The target was a DUF1652 domain-containing protein from Pseudomonas.

Target sequence: MMTISFQEARQIIELSFVPLACECKEEEQGITVRLFHAQSGEPQLVVTAIAPERYASIRAISQLVLEIRQELSVAKLRKQMSYSL

Starting minibinder: DEFLDALLRNNLDLETLSRMLTAFEAIFAAREAARRKAGEKPAEETSDDDEDERFLRYFREFIRRLANS

A model of the two together, with the target as the first chain:
């Protein structure tokens, strides 16, 4: 069974969300993933306390990336609806 | 089962899936390069029962089918 390290997980997450910039930090309770526009620095989403189990295998990190993508899509939709009203 | 649910909720985003696959393949290539530099034999690549390898093959095929639909 292949166990994915923090550095490998960081690479996967950062590559998966290009062209958005991504910062992944290892913290006491898990990792924090911060997504933001690279040029403006405008934050798009922050996900905290991601336990290592969430990225420890290829299947796990695939689900994690897709879940973060879904949260990003919801945040964008909510912002668009606010402006369209 | 949870993986399929995540795919459906993401509207089957082919671009994100393709980037994920590219990232996985880059990780495997870096691990292989590190083993060659250390002079180690690539014995672990021979496991046909590796759950992660089977999932990666499924993932590649799923992306291929989605791209053709």
């Amino acid at each position: 069974m292949m166990t994915i390290s923090f550095q490998e997980a960081r690479q996967i997450i950062e590559l998966s969300f290009v062209p958005l910039a991504c910062e992944c930090k290892e913290e006491e309770q898990g990792i924090t993933v911060r997504l933001f526009h690279a040029q403006s620095g405008e934050p798009q989403l922050v996900v905290t306390a991601i336990a290592p189990e969430r990225y420890a295998s290829i299947r796990a990190i695939s689900q994690l990336v897709l879940e973060i993508r879904q949260e990003l899509s919801v945040a964008k939709l909510r912002k668009q609806m606010s402006y369209s009203l | 089962d949870e993986f399929l649910d995540a795919l459906l909720r993401n509207n089957l985003d082919l671009e994100t899936l393709s980037r994920m696959l590219t990232a996985f393949e880059a990780i495997f290539a870096a691990r292989e390069a590190a083993r060659r530099k250390a002079g180690e034999k690539p014995a672990e690549e021979t496991s046909d029962d590796d759950e992660d390898e089977r999932f990666l093959r499924y993932f590649r095929e799923f992306i291929r089918r989605l791209a053709n639909s």

All structures and binding effects described here came from computation, not from measurement.

## Round 1: F28W

Modeling made the binder a looser partner for the target once it carried F28W. In the binder's second helix, F28 had rested against target M2 and I58, whereas tryptophan reached only M2. Binder D52 also lost its hydrogen bond to the M2 backbone. The larger ring probably fitted poorly, and the starting design remained the incumbent.

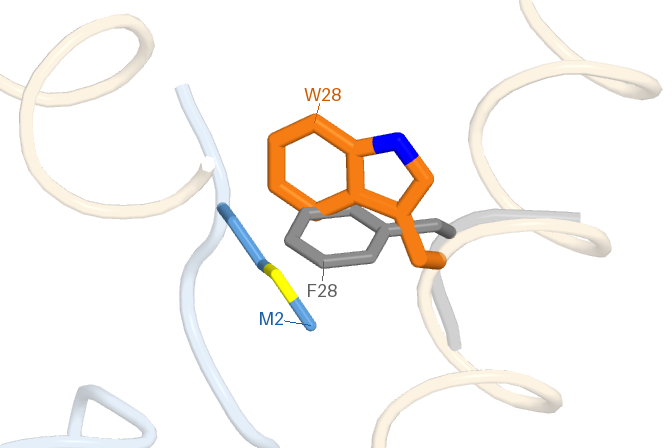
F28W near target M2, with the old binder laid onto the new pose (old side chain gray, new orange, target blue). In every panel, a dashed line is a polar contact in that particular model; only those that persist from model to model count as bonds in the text.

## Round 2: R9Q+N10Y+F24K+F28V

The R9Q+N10Y+F24K+F28V variant was predicted to lose much of its affinity and was dropped. Binder N10 had hydrogen-bonded to the backbone of target L66 and Q70, while the rings of F24 and F28 together covered target M2, I12, I58 and I61. The variant could not be placed reliably. A charged lysine among those isoleucines may have been costly, but no swap was tested separately.

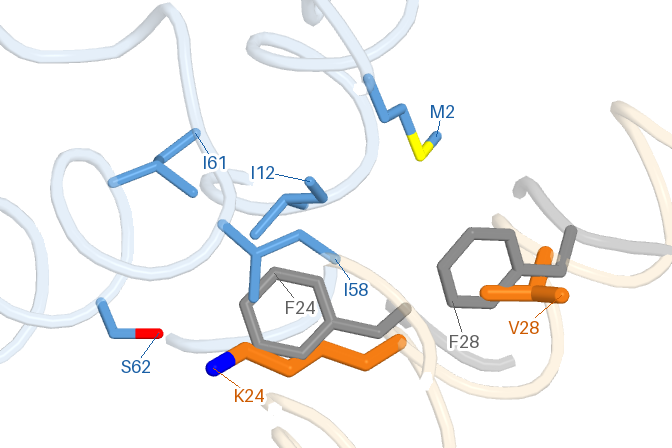
F24K+F28V laid onto the earlier pose, beside target M2, I12, I58, I61 and S62.

## Round 3: D52N

Given D52N, the binder was expected to bind better, and this variant became the incumbent. The fourth-helix aspartate had touched target M2 and hydrogen-bonded to its backbone. Asparagine bonded to the backbones of both M2 and I58 and packed against I58, plausibly because an amide can donate hydrogen bonds as well as accept them. Elsewhere, binder E51 gained a salt bridge to target R59, while binder D13 lost one to target R69.

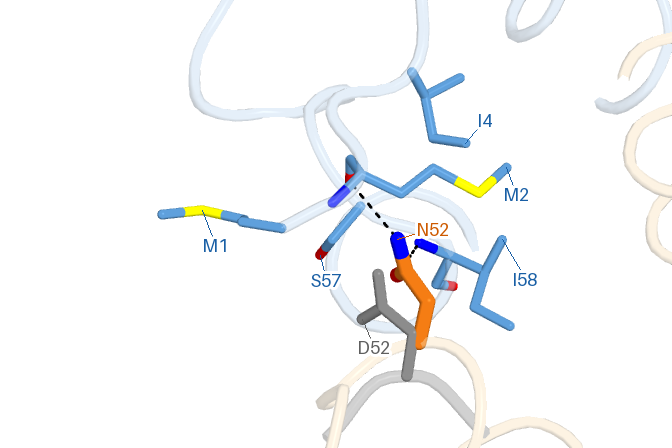
D52N among target M1, M2, I4, S57 and I58.

## Round 4: T16Q+D50K

Judged against the incumbent, T16Q+D50K greatly diminished predicted binding. Glutamine in the second helix kept threonine's hydrogen bond to target R69 but leaned on R69 instead of S16. Loop residue D50 had only grazed target M2, and lysine found no lasting contact. Binder N52 lost both bonds to the target backbone, a possible cause that could not be assigned to either swap.

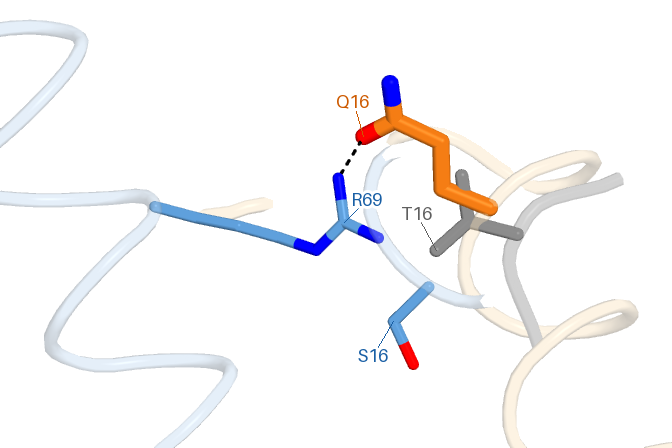
T16Q beside target S16 and R69.

## Round 5: F55P

Modeling suggested that, upon F55P, the binder lost a great deal of affinity. F55 had spanned target I58, R59 and S62, but proline touched only I58, and the salt bridge from binder E51 to R59 disappeared. Proline offers less surface and lacks a backbone NH, so it may also have disturbed the fourth helix.

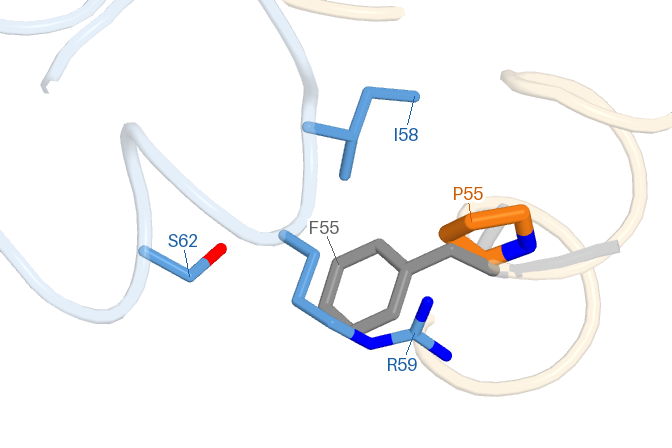
F55P beside target I58, R59 and S62.

## Round 6: R19D

With R19D built in, the binder was computed to be a far looser partner. The second-helix arginine had lain against target V18, and the variant yielded no trustworthy pose. That contact alone hardly explained so large a loss, although aspartate both shortened the side chain and reversed its charge.

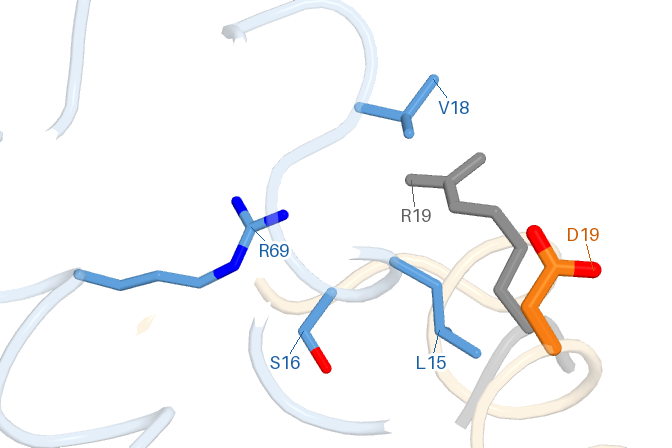
R19D near target L15, S16, V18 and R69.

## Round 7: F24L

The F24L variant fell far below the incumbent in predicted affinity. From the second helix, F24 had packed against target I12 and I58; with leucine, the binder's placement became uncertain. Hydrophobicity alone was apparently insufficient, and the shorter, branched side chain may have lacked the necessary reach or shape.

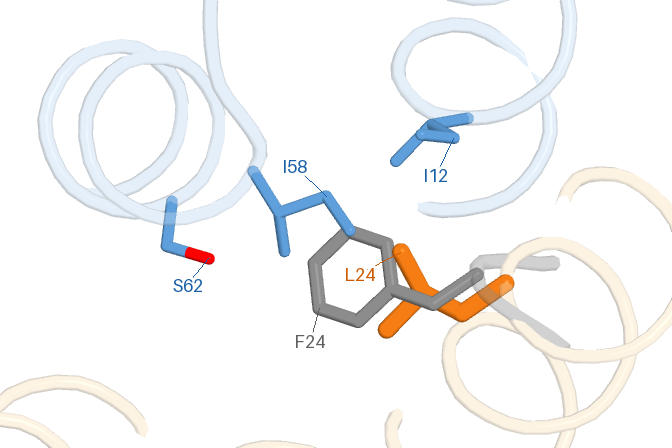
F24L near target I12, I58 and S62.

## Round 8: N10Y+L12Y+F28I+N52I

A binder given N10Y+L12Y+F28I+N52I was expected to bind much worse. Its Y10 picked up target E67, but position 12 let go of target R69, and I28 lost the ring's contact with target I58. Binder I52 touched M2 and I58 without asparagine's hydrogen bonds, which its side chain cannot form. Any of these losses could have contributed.

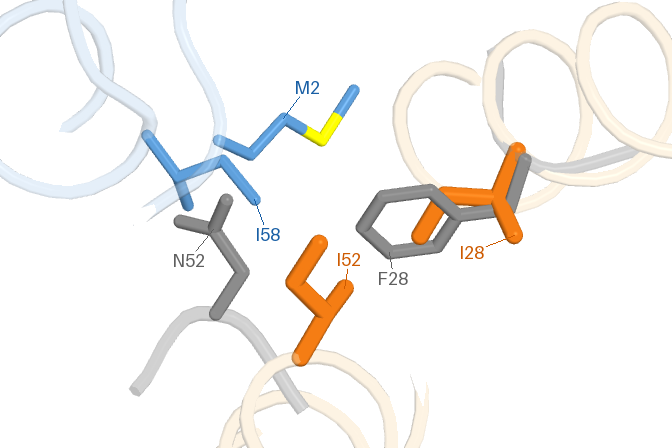
N52I+F28I near target M2 and I58, with the old binder laid onto the new pose.

## Round 9: A26Q+I27V

Relative to the incumbent, A26Q+I27V improved modeled binding, and both second-helix swaps were carried forward with D52N. A26 had made no stable contact, whereas glutamine reached target Q11 with a hydrogen bond. Valine preserved isoleucine's packing against target E8 and I12, and binder F3 and M20 gained contact with target L66. The new bond was a plausible contributor, though neither swap was tried alone.

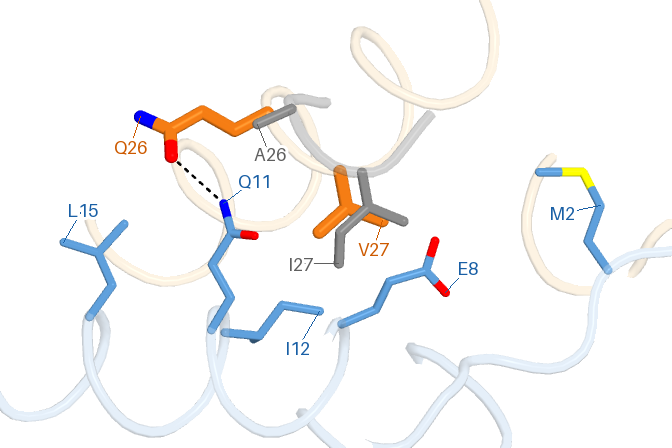
A26Q+I27V beside target M2, E8, Q11, I12 and L15.

## Round 10: D5E+F28L+A34E+Y58S

Calculations suggested that, upon D5E+F28L+A34E+Y58S, affinity dropped steeply. Binder positions 5, 34 and 58 had no persistent target contact before or after, and L28 still met target I58. Binder M20 traded target L66 for S16, and binder L56 slipped off I58, but these modest shifts left the size of the loss unexplained.

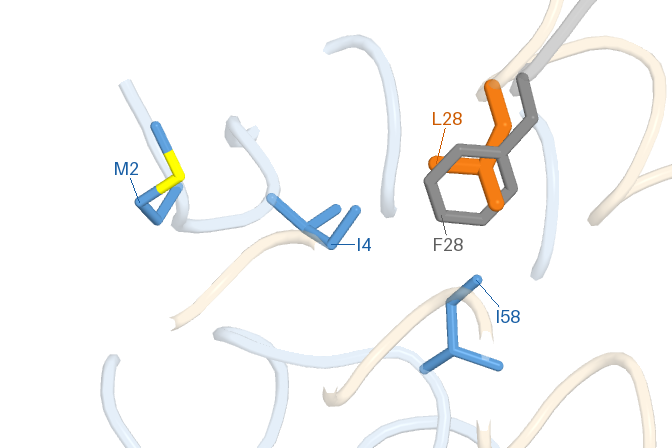
F28L near target M2, I4 and I58.

## Round 11: V27Y+F55R

Engineering in V27Y+F55R gave the target a much looser predicted partner. Binder V27 had fitted against target E8 and I12, and binder F55 against target I58, R59 and S62. No dependable pose emerged, so crowding by tyrosine and repulsion between the new arginine and R59 remained conjectures.

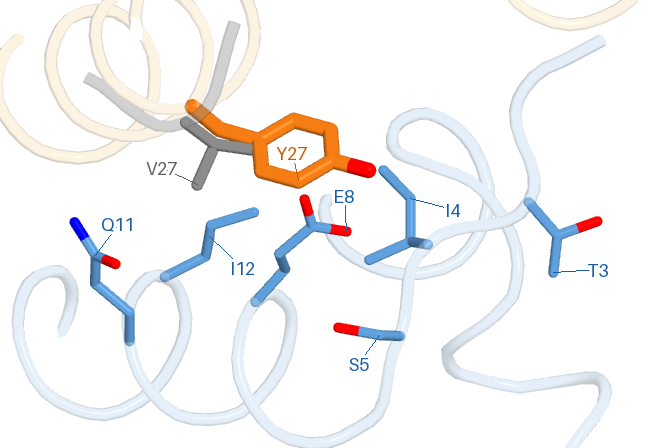
V27Y laid onto the earlier pose, near target residues including E8, Q11 and I12.

## Round 12: D13Q+F24W+F28W+R31E

The D13Q+F24W+F28W+R31E variant suffered a large loss of computed affinity. It gave up the charges behind two salt bridges, binder D13 to target R69 and binder R31 to target E8, and enlarged two rings that had met target I58. Both charge and bulk could have mattered, but the complex was too uncertain to say.

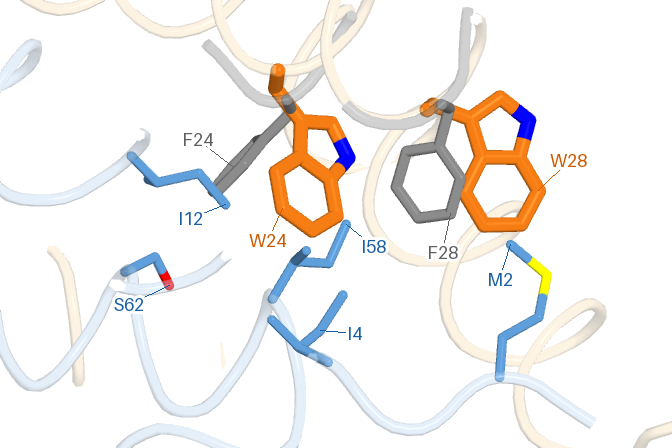
F24W+F28W laid onto the earlier pose, beside target M2, I4, I12, I58 and S62.

## Round 13: E2P+A6S+D50E+N52D

With E2P+A6S+D50E+N52D, the binder was predicted to bind far worse. Its positions 2 and 50 lost only glancing contacts, and position 6 stopped packing against target L66. Aspartate at 52 kept the hydrogen bond to the backbone of target M2 but not that of I58. Undoing the swap from round 3 probably accounted for part of the decline.

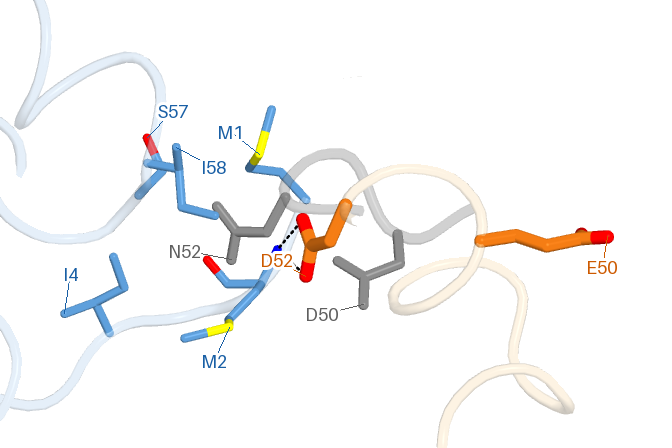
N52D+D50E near target M1, M2, I4, S57 and I58.

## Round 14: E2A

Compared with the incumbent, E2A weakened modeled binding. This glutamate near the binder's N-terminus had merely brushed target Q63, and alanine made no sustained contact. The contacts offered no clear explanation.

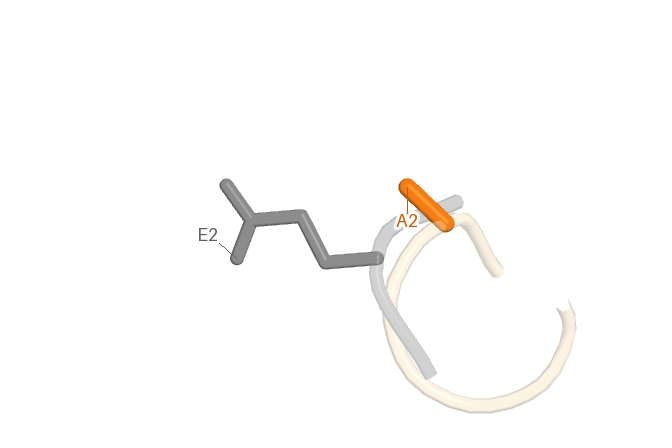
E2A, with the old binder laid onto the new pose and no target residue close enough to draw.

## Round 15: L8V+N11G+A23G+F24M

Modeling indicated that the binder gained affinity upon L8V+N11G+A23G+F24M, and all four swaps entered the incumbent. Methionine retained phenylalanine's contacts with target I12 and I58, perhaps because its flexible, unbranched chain could adapt where leucine could not. Binder G23 only skimmed target I12 and L15, where alanine had packed, and V8 and G11 made little or no contact. In the first helix, L7 gained target S62 and Q63, while F3 moved to target R59. No single swap could be credited.

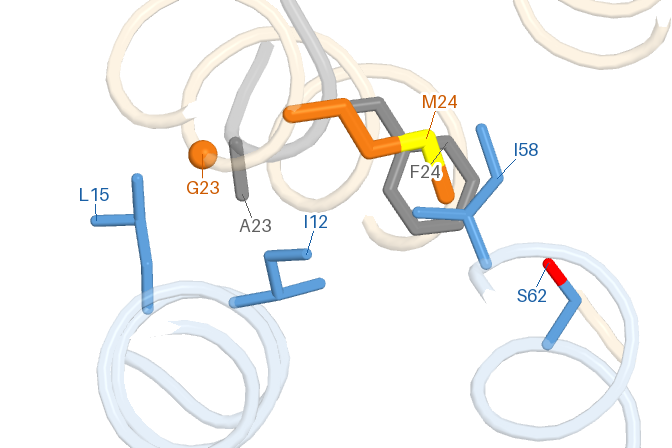
F24M+A23G beside target I12, L15, I58 and S62.

## Round 16: G23A+N52D

Once G23A+N52D was introduced, the binder was modeled as a far looser partner. Alanine restored packing against target I12. However, N52 had made two backbone hydrogen bonds and nestled against target I4, S57 and I58, whereas aspartate scarcely reached M2 and I58. In light of round 3, N52D was the likelier cause.

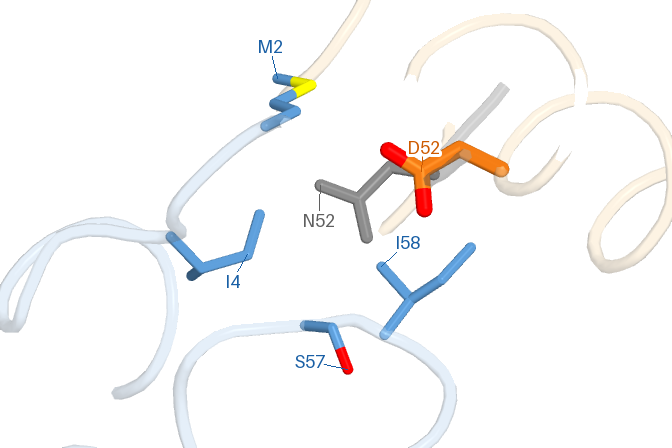
N52D beside target M2, I4, S57 and I58.

## Round 17: G23A+M24F+N52D+L56H

The G23A+M24F+N52D+L56H variant was predicted to lose affinity heavily. Binder A23 and F24 resumed their earlier packing, and H56, like leucine, lay only at the edge of target I58. D52 touched I58 but formed neither backbone hydrogen bond, again implicating position 52 without isolating it.

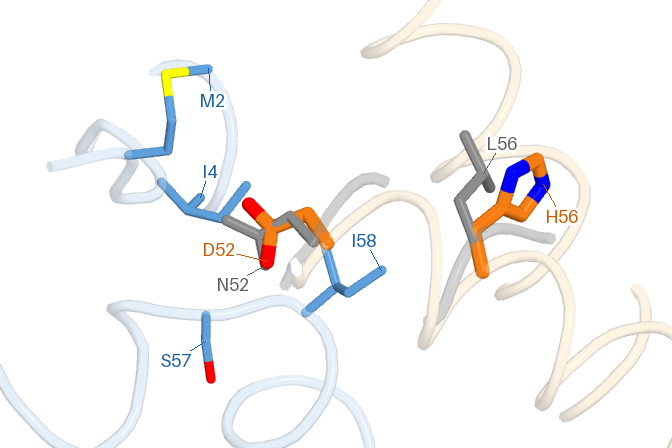
N52D+L56H near target M2, I4, S57 and I58.

## What the target wanted

The best design came from round 15 and carried L8V+N11G+A23G+F24M+A26Q+I27V+D52N. It was predicted to bind far better than the start, through a confidently modeled interface.

Final sequence: DEFLDALVRNGLDLETLSRMLTGMEQVFAAREAARRKAGEKPAEETSDDDENERFLRYFREFIRRLANS

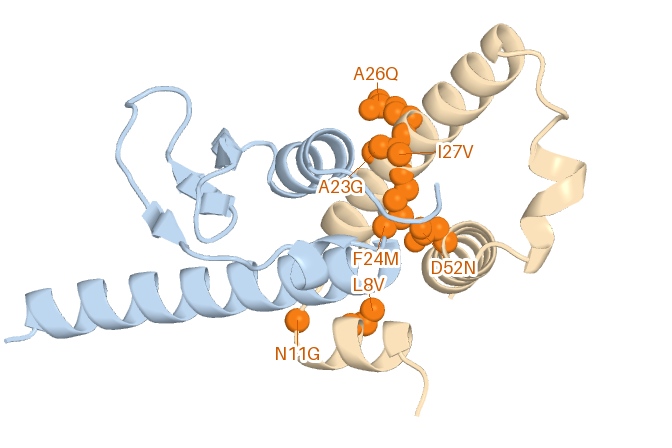
The final complex, with the target pale blue, the binder pale orange and side chains that differ from the start as orange spheres.

The predictions favored hydrophobic packing around target I12 and I58: methionine or phenylalanine at binder position 24, valine or isoleucine at 27, and phenylalanine at 28 and 55. Binder L7 and M20 extended this surface along the target helix bearing S62, V65 and L66.

Among polar residues, the clearest preference was for asparagine at binder position 52, bonded to the backbone of target M2 and I58. The best model also paired binder T16 with target R69, R19 with the target backbone at V18, Q26 with target Q11, and R31 with target E8.

The single swaps argued against leucine at 24, tryptophan at 28, proline at 55, aspartate at 19 or 52 and, for unclear reasons, alanine at 2. More tentatively, because these changes came in combinations, the predictions disfavored charges in the hydrophobic patch, a bulky ring at 27 and smaller aliphatic side chains at 28.